The target is ribosomal silencing factor RsfS from Bacillota.

Target sequence: MIFIIPEEFAQKIKEWIDNKNGFDIEVINVTEMTSIANYFVIASGSSERQVKAIADNIEYEAKELEIFPKGIEGQREGRWILLDYYDVIIHIFHAEERGFYSLEKLWKDSEVSR

Starting antibody Fv, numbered sequentially along each chain: VH: QVQLQESGPGLVKPSETLSLTCTVSGFSLGRNLWHWVRQAPGKGLEWLGVINNNGRTLYNTPFTSRLTISVDTSKNQFSLKLSSVTAADTAVYYCARGNLFGLDHWGQGTLVTVSS VL: EIVLTQSPDFQSVTPKEKVTITCRASQSLAYFLHWYQQKPDQSPKLLIKHVSELQSGIPSRFSGSGSGTDFTLTINSLEAEDAATYYCQQTASDTLTFGQGTKLEIK

All structures and binding outcomes here are computed predictions, and none has been measured.

Upon VH F101G, the complex is predicted to form less readily than with the starting design. The phenylalanine, in CDR-H3, lies against target V30, M33, T34 and F40. Glycine holds no steady contact and the pose shifts, which suggests that the ring helps seat the antibody on this largely hydrophobic patch.

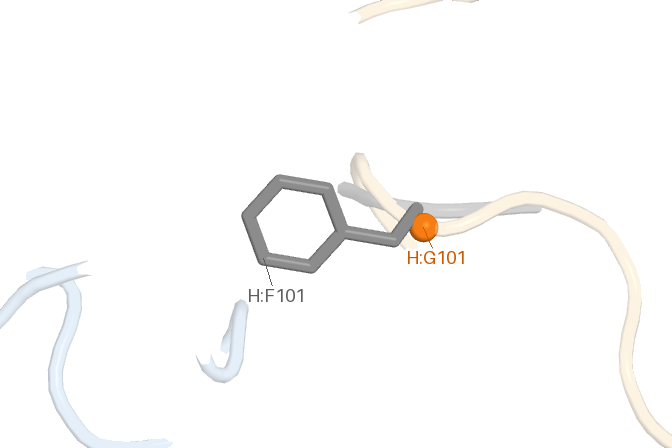
VH F101G, with the old binder laid onto the new pose and no target residue near enough to draw; close-ups show old side chains in gray, new ones in orange and target residues in blue. In every panel, a dashed line is a polar contact in that particular model; some don't hold up in repeat predictions, and the text doesn't count them.

The VH N32S/VL Y31R variant is set against the running best, still the starting design, and its predicted binding is indistinguishable. VH 32 only grazes target W107 and S110 either way. In CDR-L1, arginine replaces tyrosine's hydrogen bond to target E73 with a salt bridge and still rests on W80 and L82, apparently an even exchange.

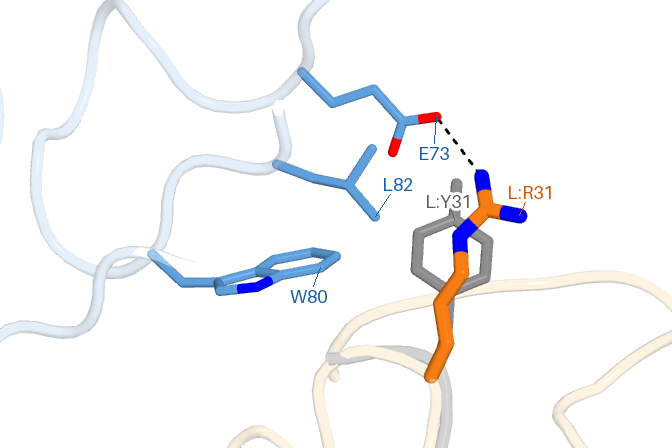
VL Y31R beside target E73, W80 and L82.

VH R56S is expected to leave the antibody about as able to bind. This CDR-H2 position gives up its packing and salt bridge with target D109, and the serine touches target L106 instead. The charge pair seems dispensable, perhaps because VH N52 and N54 also hydrogen-bond to that aspartate.

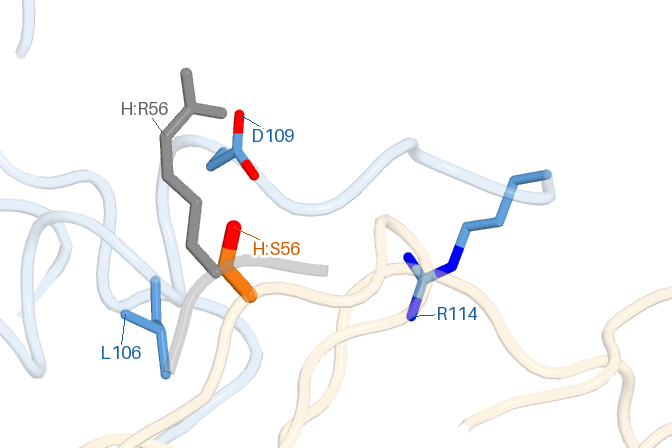
VH R56S beside target L106, D109 and R114.

For VH N99L, the computed verdict is destabilizing for binding. The CDR-H3 asparagine touches target M33 and W107, whereas leucine keeps only M33. Its neighbours VH L100 and F101 also lose target F100 and V30, respectively. Added hydrophobicity alone does not appear to suit this site.

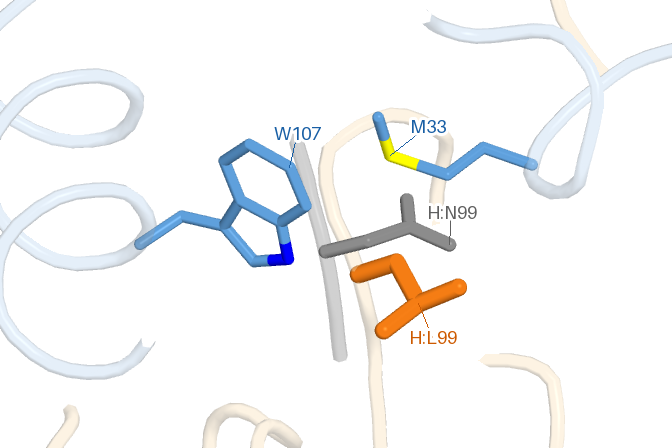
VH N99L beside target M33 and W107.

Taken together, VH R56S/VL A30I appear binding-neutral in the model. Serine again forfeits the salt bridge to target D109, while isoleucine in CDR-L1 meets the same target residues as alanine, W80 and F93. The extra bulk finds no new partner, and the starting design remains the running best.

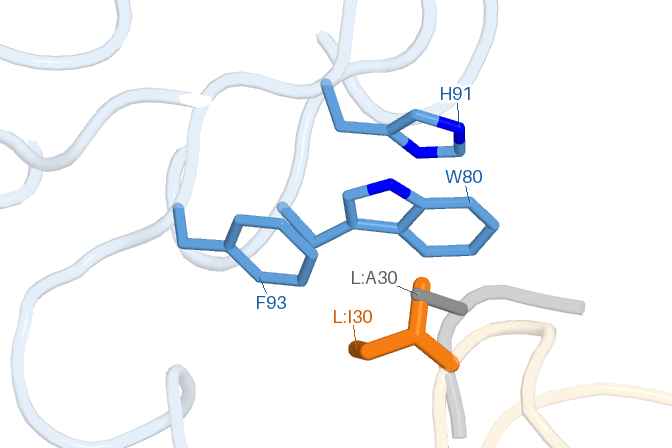
VL A30I beside target W80, H91 and F93.

Upon VL D94L, the complex is predicted to form far less readily. Leucine still touches target S102, but the backbone hydrogen bond from this CDR-L3 position to target G99 disappears. That bond is also lost in the preceding neutral variant, so it cannot alone explain the drop. A nonpolar side chain may be poorly suited to this stretch of target backbone.

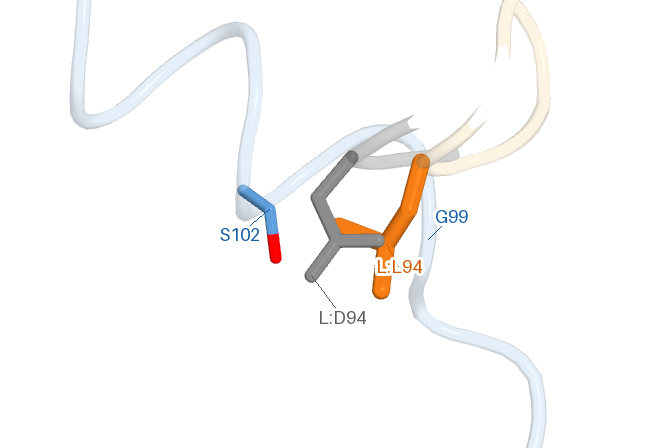
VL D94L beside target G99 and S102.

Set against the running best, VH L58I/N99F shows superior predicted binding, and both mutations are carried forward. In CDR-H2, isoleucine extends the contact with target S102 to L103 and L106. The phenylalanine keeps target M33 and W107 and adds I28, L103 and E104. VH L100 cedes target I28 and M33, and VH R31 loses its salt bridge to target E32. Broader nonpolar coverage of the target helix plausibly outweighs these losses, though the gain cannot be assigned to either mutation alone.

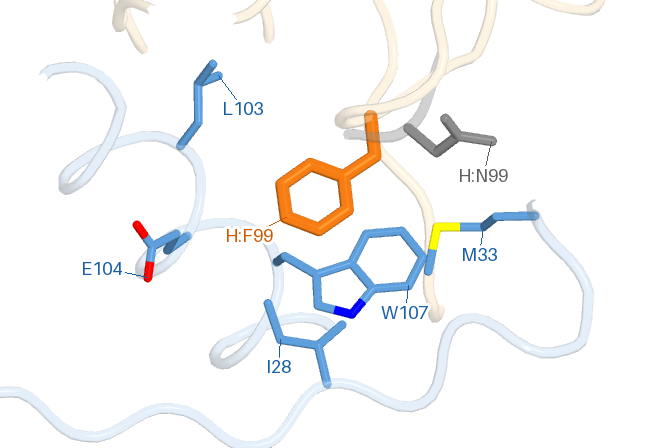
VH N99F beside target I28, M33, L103, E104 and W107.

VH F99A is expected to leave the new running best far less able to bind. Alanine only brushes target M33, L103 and W107 and no longer reaches I28 or E104. VH L100 picks up target M33 and L103 without making good the loss. Together with the earlier leucine result, this suggests that the site needs a broad aromatic side chain.

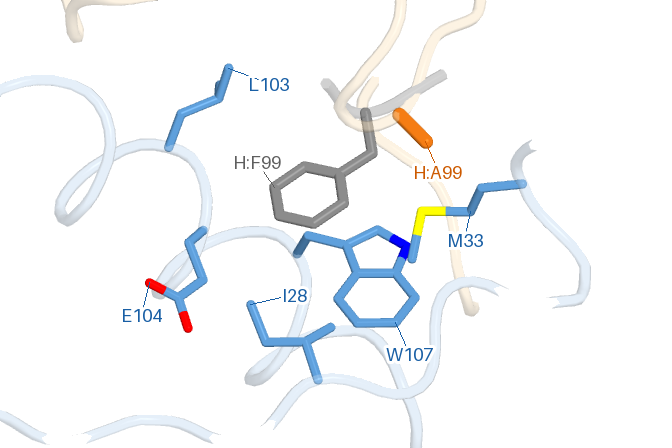
VH F99A beside target I28, M33, L103, E104 and W107.

For VH N52I, the computed verdict is strongly destabilizing for binding. This CDR-H2 asparagine hydrogen-bonds to target D109 and the backbone of L106, which an isoleucine side chain cannot do. That is a likely cause, but the variant yields no reliable pose in which to check it.

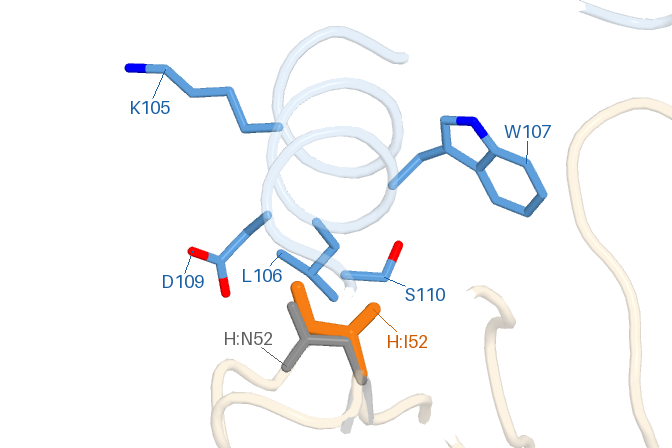
VH N52I laid onto the earlier design's pose, beside target K105, L106, W107, D109 and S110.

Taken on its own, VL D94M is predicted to disfavor binding heavily. In the running best, the aspartate hydrogen-bonds to the backbone of target Y101, S102 and L103, to the S102 side chain, and through its own backbone to G99. The methionine variant cannot be placed with confidence. A carboxylate is well suited to capping the start of a helix, which could explain why both nonpolar replacements fare so badly.

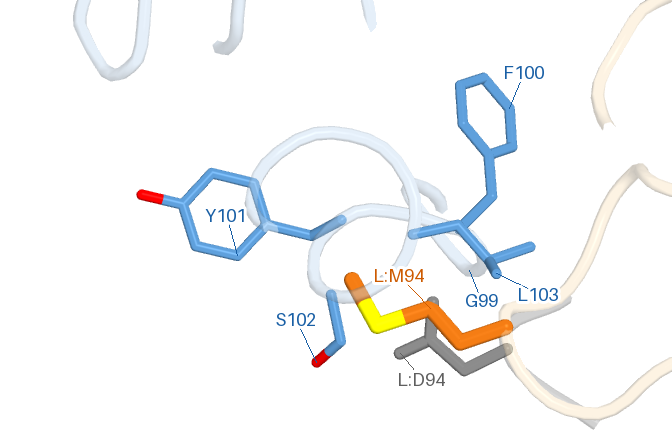
VL D94M laid onto the earlier design's pose, beside target G99, F100, Y101, S102 and L103.

Upon VH F99N/L100G, the modelled complex forms far less readily. Asparagine merely skims target E32 and M33 in place of the ring's broad packing, and glycine loses leucine's contact with target F100. The salt bridge from VH R31 to target E32 returns, but apparently cannot offset the missing hydrophobic surface in CDR-H3. Each mutation's share is unresolved.

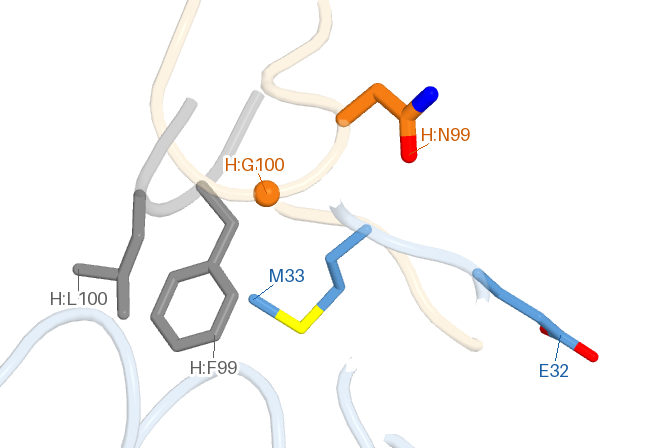
VH F99N/L100G, with the old binder laid onto the new pose, beside target E32 and M33.

Compared with the running best, VH F101Y/VL Y31K has inferior predicted binding. The new tyrosine retains target M33, T34 and F40 but loses V30. The lysine forms a salt bridge with target E73 and keeps L82 but loses W80. Either loss of nonpolar contact could be responsible.

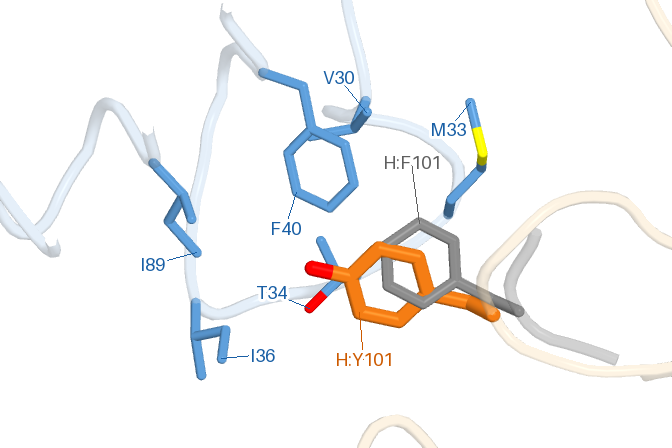
VH F101Y beside target V30, M33, T34, I36, F40 and I89.

VH G30R is expected to leave the antibody better able to bind, and it joins the running best. The CDR-H1 glycine has no lasting contact, whereas arginine lies against target S113 and hydrogen-bonds to it. Its long polar side chain seems to extend the interface toward the target's C-terminal tail without costing other contacts.

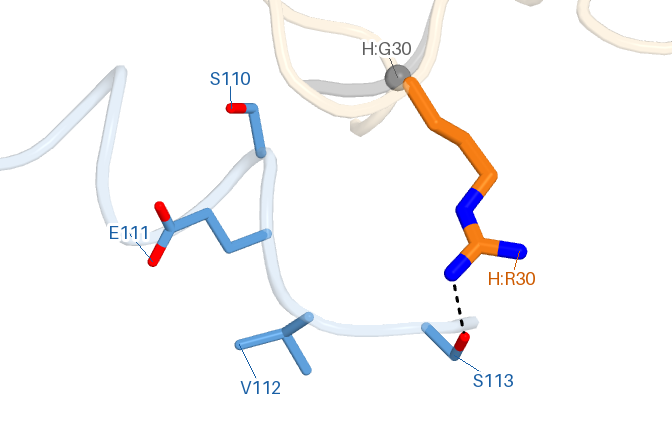
VH G30R beside target S110, E111, V112 and S113.

For VH F101R, the computed verdict is a large loss of binding. Phenylalanine covers target V30, M33, T34 and F40, and with arginine no dependable pose emerges. Burying a charge there is probably costly, and the glycine result likewise points to a need for nonpolar bulk.

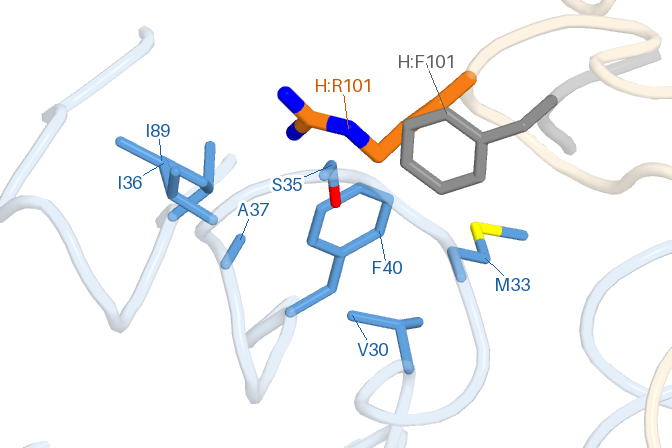
VH F101R beside target V30, M33, S35, I36, A37, F40 and I89.

By itself, VH L33F appears to disfavor binding strongly in the model. The CDR-H1 leucine nestles against target L106 and W107. A larger, rigid ring may not fit against this helix, although the variant's pose is too uncertain to confirm crowding.

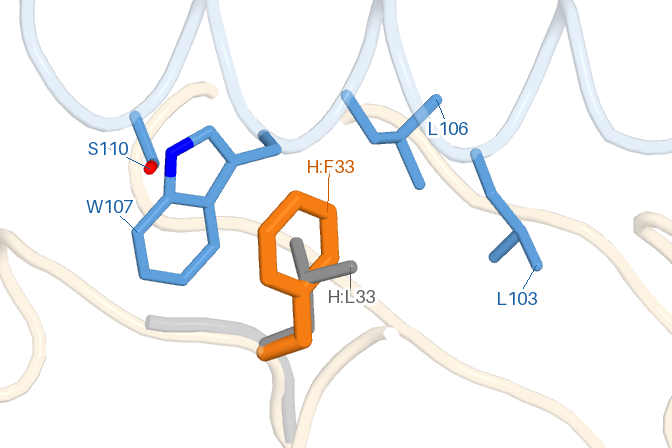
VH L33F laid onto the earlier design's pose, beside target L103, L106, W107 and S110.

Upon VL A30M, the complex is predicted to form more readily, and the mutation is kept. Alanine touches only target W80 in the running best, while methionine also reaches L82. Nearby, VL F32 gains contact with target W80 as VL Y31 loses it. A long, flexible side chain may fit this hydrophobic surface better than the branched isoleucine tried on the starting design.

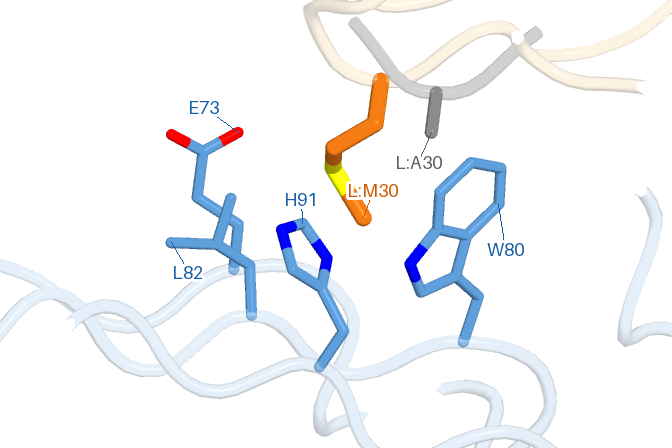
VL A30M beside target E73, W80, L82 and H91.

The overall best design carries VH G30R/L58I/N99F and VL A30M, and is predicted to bind far better than the start.

Final sequence: VH: QVQLQESGPGLVKPSETLSLTCTVSGFSLRRNLWHWVRQAPGKGLEWLGVINNNGRTIYNTPFTSRLTISVDTSKNQFSLKLSSVTAADTAVYYCARGFLFGLDHWGQGTLVTVSS VL: EIVLTQSPDFQSVTPKEKVTITCRASQSLMYFLHWYQQKPDQSPKLLIKHVSELQSGIPSRFSGSGSGTDFTLTINSLEAEDAATYYCQQTASDTLTFGQGTKLEIK

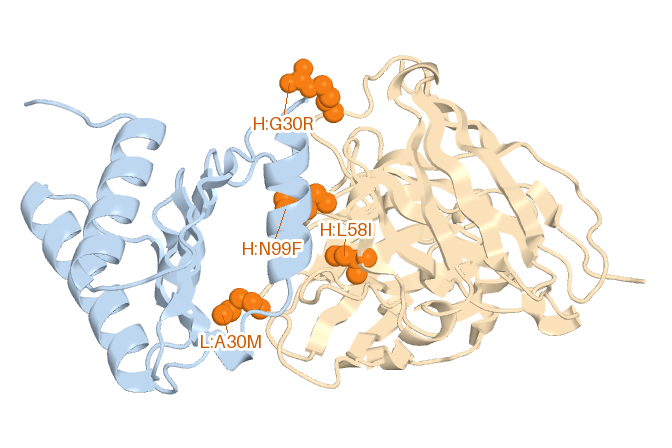
The whole final complex, with the target in pale blue, the binder in pale orange and side chains that differ from the start as orange spheres.

Against RsfS, the predictions favor a hydrophobic CDR-H3, with phenylalanine at VH 99 spanning target I28, M33, L103 and W107, and another at VH 101 covering target V30, M33 and F40. Along target L103 and L106 they favor aliphatic residues: leucine at VH 33 and isoleucine at VH 58, the latter never tested alone. Methionine at VL 30 suits target W80 and L82.

The favored polar anchors are VH N52, bonding to target L106 and D109, and VL D94, at the start of the target helix. Arginine is preferred at VH 30, although its contact with target S113 is not evident in the final complex. Salt bridges from VH 56 to target D109 or from VL 31 to target E73 show no clear predicted benefit. The predictions argue against shrinking either CDR-H3 ring, placing leucine at VH 99 or arginine at VH 101, enlarging VH 33 to phenylalanine, and making either polar anchor hydrophobic.